The target was a euryarchaeal type II toxin-antitoxin toxin of the PemK/MazF family, or possibly one domain of it, with the sequence: MPKQGEIWTAPFPYFDDRGKLTFKIRPTLIVSNDEFNDNALDVIICQISRFEYERILKLPSKMRSKIKIITNNDLDPNTSGKLRNISIIKPYKLFSISKDKLNNYKFIGKLKPKAMSEISLVLKEVFQTENISSQDTP

The starting binder was a nanobody, numbered sequentially along its chain: QVQLQESGGGLVQAGGSLRLSCAASGTILSIYVMGWYRQAPGKEREFVATIGDPESIDYADSVKGRFTISRDNAKNTVYLQMNSLKPEDTAVYYCAVIGKDDPEFHYWGQGTQVTVSS

Computed backbone of the complex, before any changes:
Amino acid sequence: MPKQGEIWTAPFPYFDDRGKLTFKIRPTLIVSNDEFNDNALDVIICQISRFEYERILKLPSKMRSKIKIITNNDLDPNTSGKLRNISIIKPYKLFSISKDKLNNYKFIGKLKPKAMSEISLVLKEVFQTENISSQDTP
Amino acid sequence: QVQLQESGGGLVQAGGSLRLSCAASGTILSIYVMGWYRQAPGKEREFVATIGDPESIDYADSVKGRFTISRDNAKNTVYLQMNSLKPEDTAVYYCAVIGKDDPEFHYWGQGTQVTVSS
Repeated sequence: MPKQGEIWTAPFPYFDDRGKLTFKIRPTLIVSNDEFNDNALDVIICQISRFEYERILKLPSKMRSKIKIITNNDLDPNTSGKLRNISIIKPYKLFSISKDKLNNYKFIGKLKPKAMSEISLVLKEVFQTENISSQDTP
Repeated sequence: QVQLQESGGGLVQAGGSLRLSCAASGTILSIYVMGWYRQAPGKEREFVATIGDPESIDYADSVKGRFTISRDNAKNTVYLQMNSLKPEDTAVYYCAVIGKDDPEFHYWGQGTQVTVSS
């Protein structure tokens, strides 16, 4: 049963240079919480990509604060293999995948609780779950 | 603020070796990703190697097997061992750092010249 904070290989969508939707198998992070994961047919994953210094610097500064750079020190050593490269998590690059399909792919490891909490905070900020609802009631 | 000091550049014959060093000093309160980039005259700066920890290392394809990046965390220093040097490795080599927890926190060194003669 896939759990929040786990990293699995999975097909992740992107548009190629010609605008065609395609899929590439890559590491992905399960960001949906375990109550959702246990009851839904799907889990929600986000993109993990290779660290590229120059490409990070080309992002707008507000978007640079939304990515997380991770290394093997961010993985739970008891349950994890290794990432091959320094990696970037883009929490806002989301996709929904069925658990049956995800089970055909490889478990890599699990983020330490601190790293997962930082990802969850970015998602809360992007979706504005705390700021707008509390100020707009009645 | 982070200050970067590069050393170890120079002139070397093709097939030779050099070792570059880059020491980071100043406000070192966070974990850094450190790396090497190079720029040949008239060309854009290109990626050479990065290190986030001993197991999170990446190289440009053109240097794999010839160059080795390492770091000494006690000294906040990154090294680039360059073996089997070719004339096309001639460039100014720059050290770079980026804050792991704050990617807006980034610095470049002033560069060190590497010249490989045939």

The site spanned helices, strands and loops of the target. Its Y53 lay against the binder's framework residues Y37 and W108 and CDR3 residues A96, I98 and H106, and made a hydrogen bond with the backbone of V97. The target's F51, I69 and I86 offered further hydrophobic surface, while its R50, E54 and D74 formed salt bridges with the binder's D58, R45 and K100, respectively. All structures and outcomes here were computed by a predictive model, and none was measured experimentally. Each step was compared with its parent, the best design up to that point.

The first step, I98L, altered a CDR3 isoleucine that rested against the target's F51, Y53 and I69. The variant scored below the parent. No reliable pose was predicted, and since leucine matches isoleucine in size and hydrophobicity, the position of the branch probably mattered.

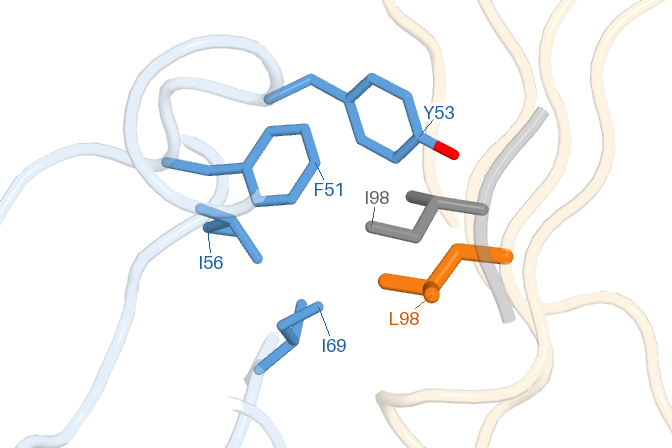
I98L with the target's F51, Y53, I56 and I69, showing the old side chain in gray, the new one in orange and target residues in blue. Each close-up shows one of several predicted models, with close polar atoms joined by dashes; some don't hold up in repeat predictions, and the text doesn't count them.

In CDR2, I51V shortened a side chain that only grazed the target's I86. This design underperformed in silico. Its placement was uncertain, and so marginal a contact did not explain the loss.

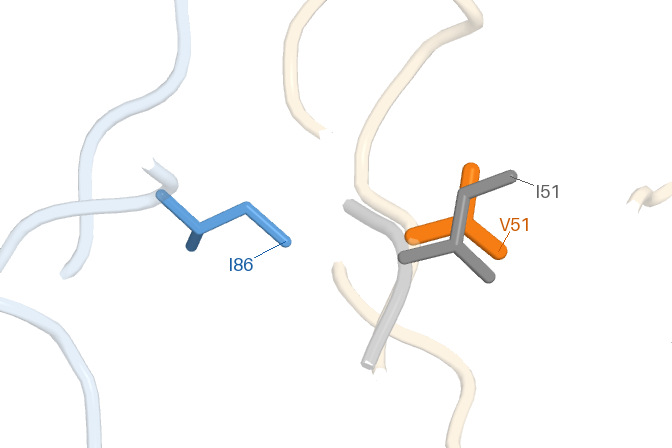
I51V beside the target's I86.

I51M gave the same position, at the fringe of the target's I86, a longer and more flexible side chain. It was inferior by the score, again without a dependable pose. With both replacements unfavorable, the isoleucine may have served mainly to support the shape of CDR2.

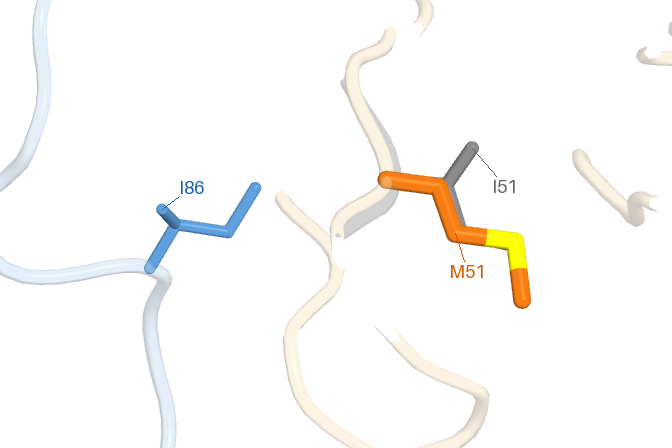
I51M beside the target's I86.

The next step combined E55I in CDR2 with Y107I in CDR3. The glutamate had lain at the edge of the target's N72, K82 and R84, and the tyrosine had brushed its Y53. Together the substitutions scored below the parent. The complex could not be modelled with confidence. Removing an acid near two basic residues may have been costly, but the two effects could not be separated.

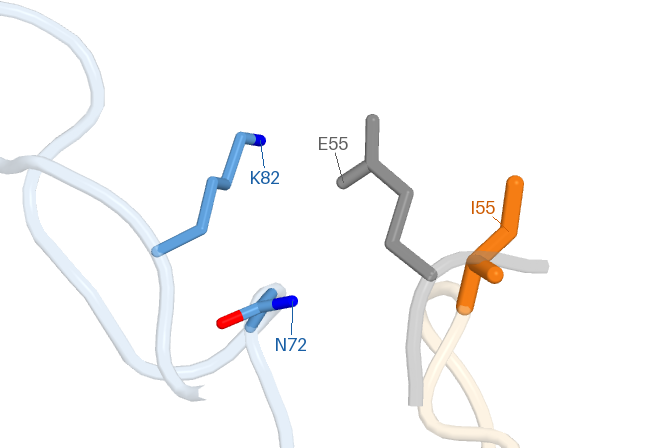
E55I near the target's N72 and K82, with the variant overlaid on the earlier design's pose.

E104N replaced a CDR3 glutamate that lay against the target's S61 with a shorter, neutral amide. The variant outperformed the parent in silico by a wide margin and became the new parent. N104 formed hydrogen bonds with the target's S61 backbone and R64 and packed against both residues, while the binder's P103 gained contact with the target's I67. Asparagine both donates and accepts hydrogen bonds, which probably suited this helical patch better than a longer carboxylate that could only accept them.

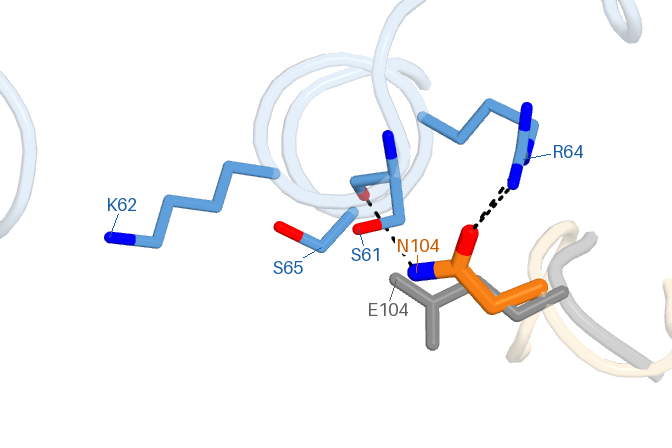
E104N among the target's S61, K62, R64 and S65.

S56F and I98W were then introduced together. In CDR2, S56 had touched the target's T71 and I86 and bonded to its N72 backbone, while I98 now sat among the target's F51, Y53, I56 and I69. The pair scored far below the parent. No credible pose emerged. Either aromatic ring could have crowded a space previously filled by a smaller residue.

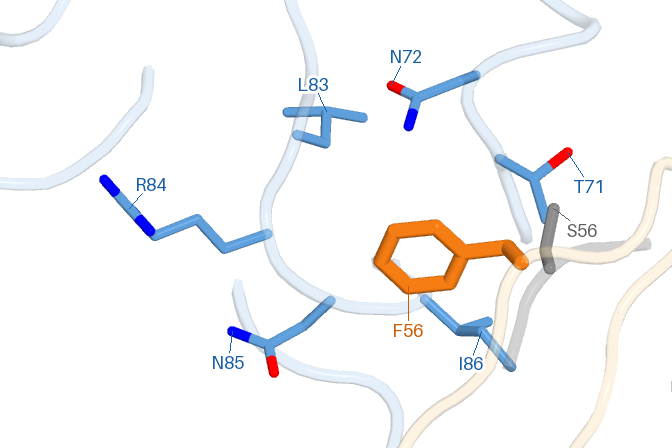
S56F with the target's T71, N72, L83, R84, N85 and I86.

D58E lengthened a CDR2 aspartate that, in this parent, was hydrogen-bonded to the target's N85. The variant scored about level with the parent, which was retained. E58 formed a salt bridge with the target's R50, lay against N85 and bonded to the I86 backbone, and the binder's D53 gained a bond to the target's N73 backbone. Either acid apparently suited this position, and the additional contacts brought no clear predicted benefit.

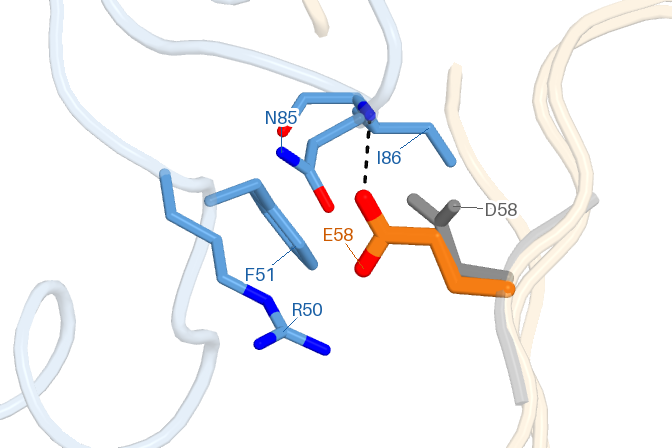
D58E with the target's R50, F51, N85 and I86.

I98R placed a long, basic side chain where isoleucine had met the target's F51, Y53, I56 and I69. It was markedly inferior by the score. The binder could not be placed reliably, consistent with the cost of burying a charge among hydrophobic residues.

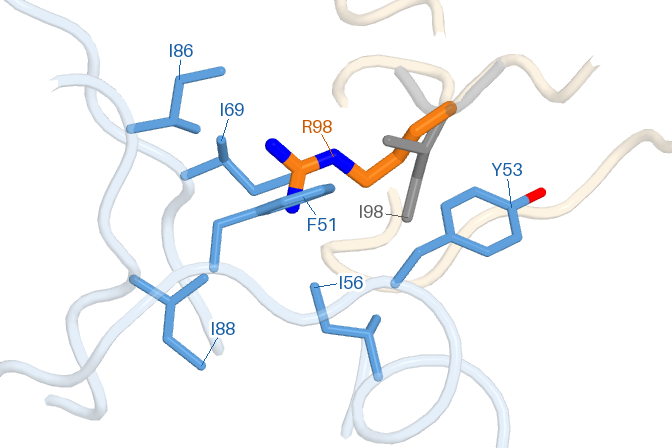
I98R with the target's F51, Y53, I56, I69, I86 and I88, the variant being overlaid on the earlier design's pose.

N104L exchanged the amide bonded to the target's S61 backbone and R64 for a hydrocarbon of similar size. This variant underperformed heavily in silico. The pose shifted, with L104 settling against the target's Y53, I56 and R64 and the binder's Y32 engaging the target's I69 and T71. The binder's V33 and T50 left the target's F51, and its R45 lost the salt bridge to the target's E54. Hydrophobic contact seemed a poor replacement for the hydrogen bonds of asparagine.

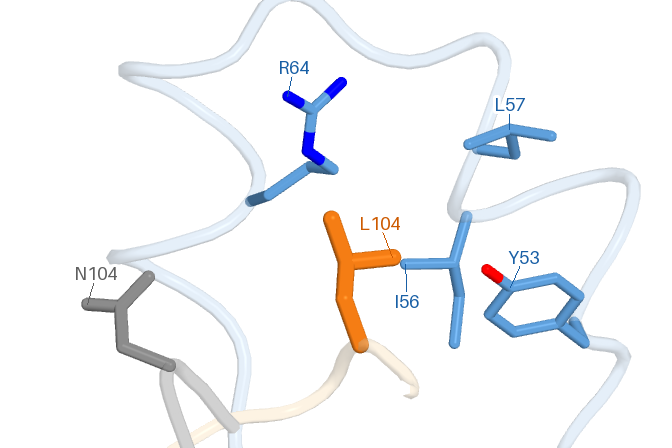
N104L with the target's Y53, I56, L57 and R64, the old binder being overlaid on the new pose.

H106E put an acid in place of a CDR3 histidine that rested on the target's L57. The design scored well below the parent. E106 kept that contact and formed a salt bridge with the target's R64, but the binder's N104 lost its bond to the same arginine. The binder's R45 and K100 also parted from the target's E54 and T71, respectively. The new acid may have competed with N104 for R64, gaining one interaction at the expense of several.

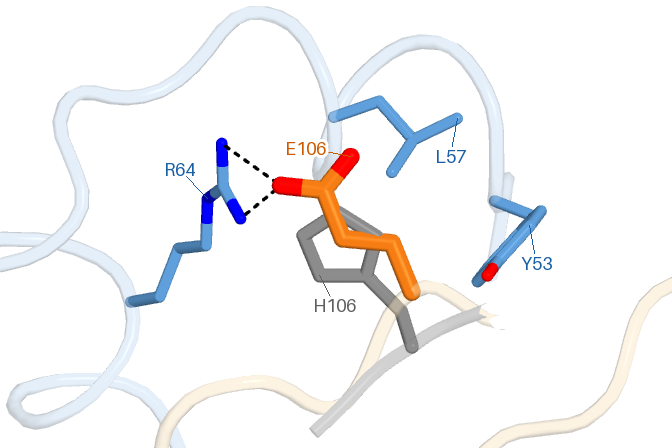
H106E with the target's Y53, L57 and R64.

G99Y added an aromatic side chain to a CDR3 glycine that made only glancing contact with the target's I69. By the score, the result was far inferior. It had no trustworthy pose, and the slight original contact offered little explanation. The loop may have needed the backbone freedom of glycine next to I98.

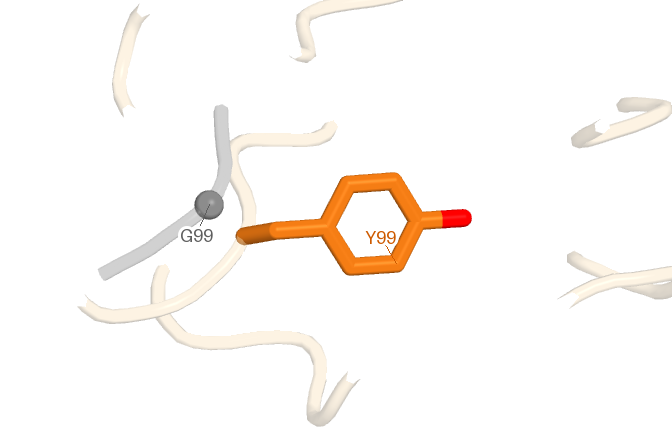
G99Y, with no target residue close enough to be drawn.

S56M replaced the serine that touched the target's T71 and I86 and bonded to its N72 backbone. The variant fell far below the parent in score. M56 lay against the target's T71, N72, N85 and I86 but lacked the hydrogen bond. Elsewhere, the binder's R45, V97 and K100 lost their respective interactions with the target's E54, Y53 and I69. The added bulk probably disturbed the seating of the whole binder.

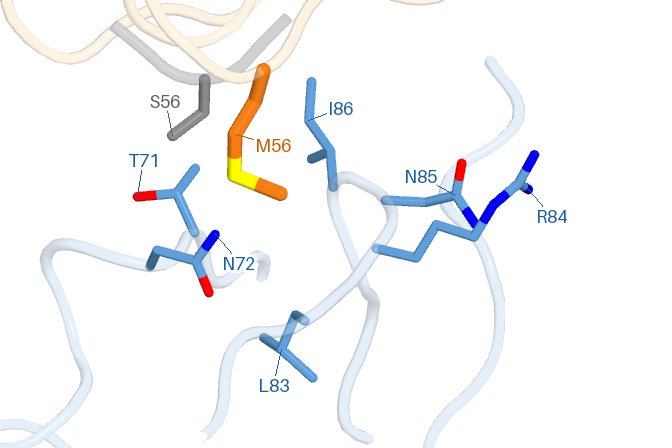
S56M with the target's T71, N72, L83, R84, N85 and I86.

I98V trimmed one carbon from the side chain contacting the target's F51, Y53, I56 and I69. It underperformed the parent substantially in silico. V98 reached only Y53 and I69. The binder's K100 lost its packing on the target's I69 and T71, while its Y32 took up both contacts and bonded to the target's D74. Taken with the leucine and arginine variants, this suggested that the hydrophobic cluster required both the volume and the shape of isoleucine.

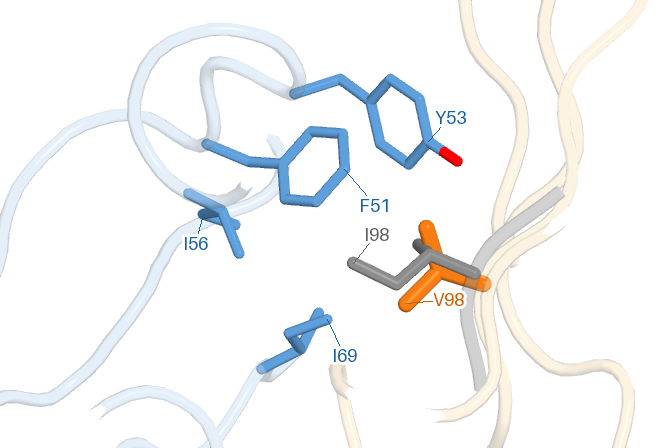
I98V with the target's F51, Y53, I56 and I69.

Another step paired G52F in CDR2 with Y107R in CDR3. The glycine had scarcely reached the target's T71 and I86, and the tyrosine, in this parent, made a backbone hydrogen bond to the target's Y53. The variant was superior by the score, and both substitutions were carried forward. F52 packed against T71, whereas R107 only skimmed Y53. The binder's D53 gained a hydrogen bond to the target's N73, although its P103 left the target's I67 and its N104 no longer packed on the target's R64. The ring may have filled vacant space beside T71, but neither substitution was tested alone, so neither could be credited.

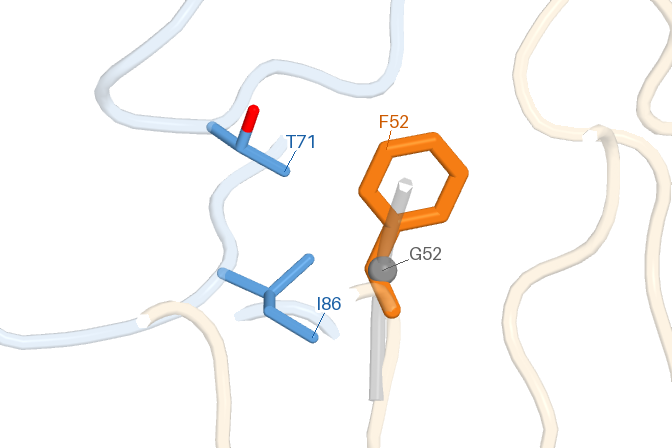
G52F with the target's T71 and I86.

D58W and K100I removed two charges from the new parent. D58 had formed a salt bridge with the target's R50, while K100 had paired with its D74, lain along I69 and T71, and sat near the like-charged K68. This design scored far below the parent. No pose could be assigned with confidence. Losing both salt bridges was a plausible cause, as was the bulk of tryptophan, and their contributions remained unresolved.

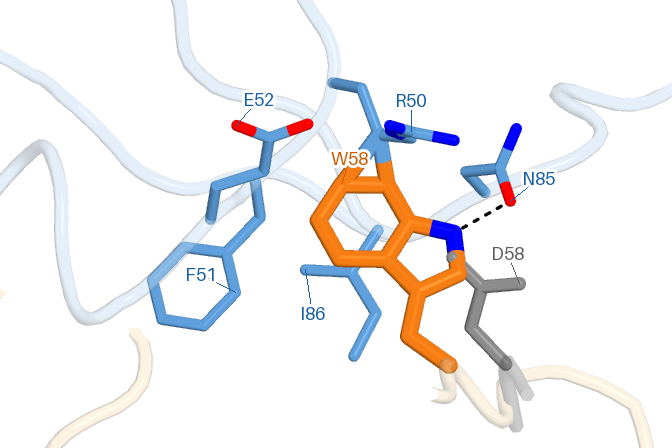
D58W with the target's R50, F51, E52, N85 and I86.

The best design overall carried G52F, E104N and Y107R. It scored far above the starting nanobody and had a confidently predicted interface. Its sequence was: QVQLQESGGGLVQAGGSLRLSCAASGTILSIYVMGWYRQAPGKEREFVATIFDPESIDYADSVKGRFTISRDNAKNTVYLQMNSLKPEDTAVYYCAVIGKDDPNFHRWGQGTQVTVSS

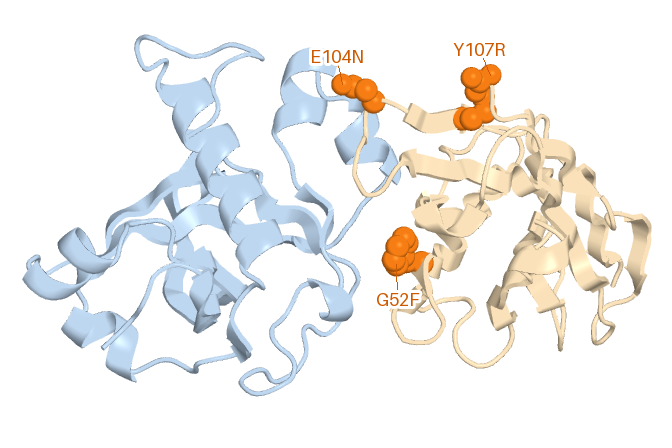
The final complex, with the target in pale blue, the binder in pale orange and the side chains that differ from the start as orange spheres.

The predictions favored a closely fitted hydrophobic center ringed by polar contacts. The target's Y53 was enclosed by the binder's Y37, A96, I98, H106 and W108 and bonded to its V97 backbone, while the target's F51 was covered by V33, T50 and I98. Isoleucine was preferred at binder position 98 over every alternative tried. Asparagine at 104, hydrogen-bonded to the target's S61 and R64, gave the largest predicted gain. Position 56 favored a small polar residue, and 58 accepted either acid opposite the target's R50. Salt bridges from the binder's R45, E55, K100 and D101 to the target's E54, K82, D74 and K68, respectively, completed the rim, and F52 with R107 was favorable as a pair. The predictions argued against replacing the binder's I51 or G99, adding bulk at 56, placing a charge at 98 or an acid at 106, and exchanging polar rim residues for hydrophobic ones.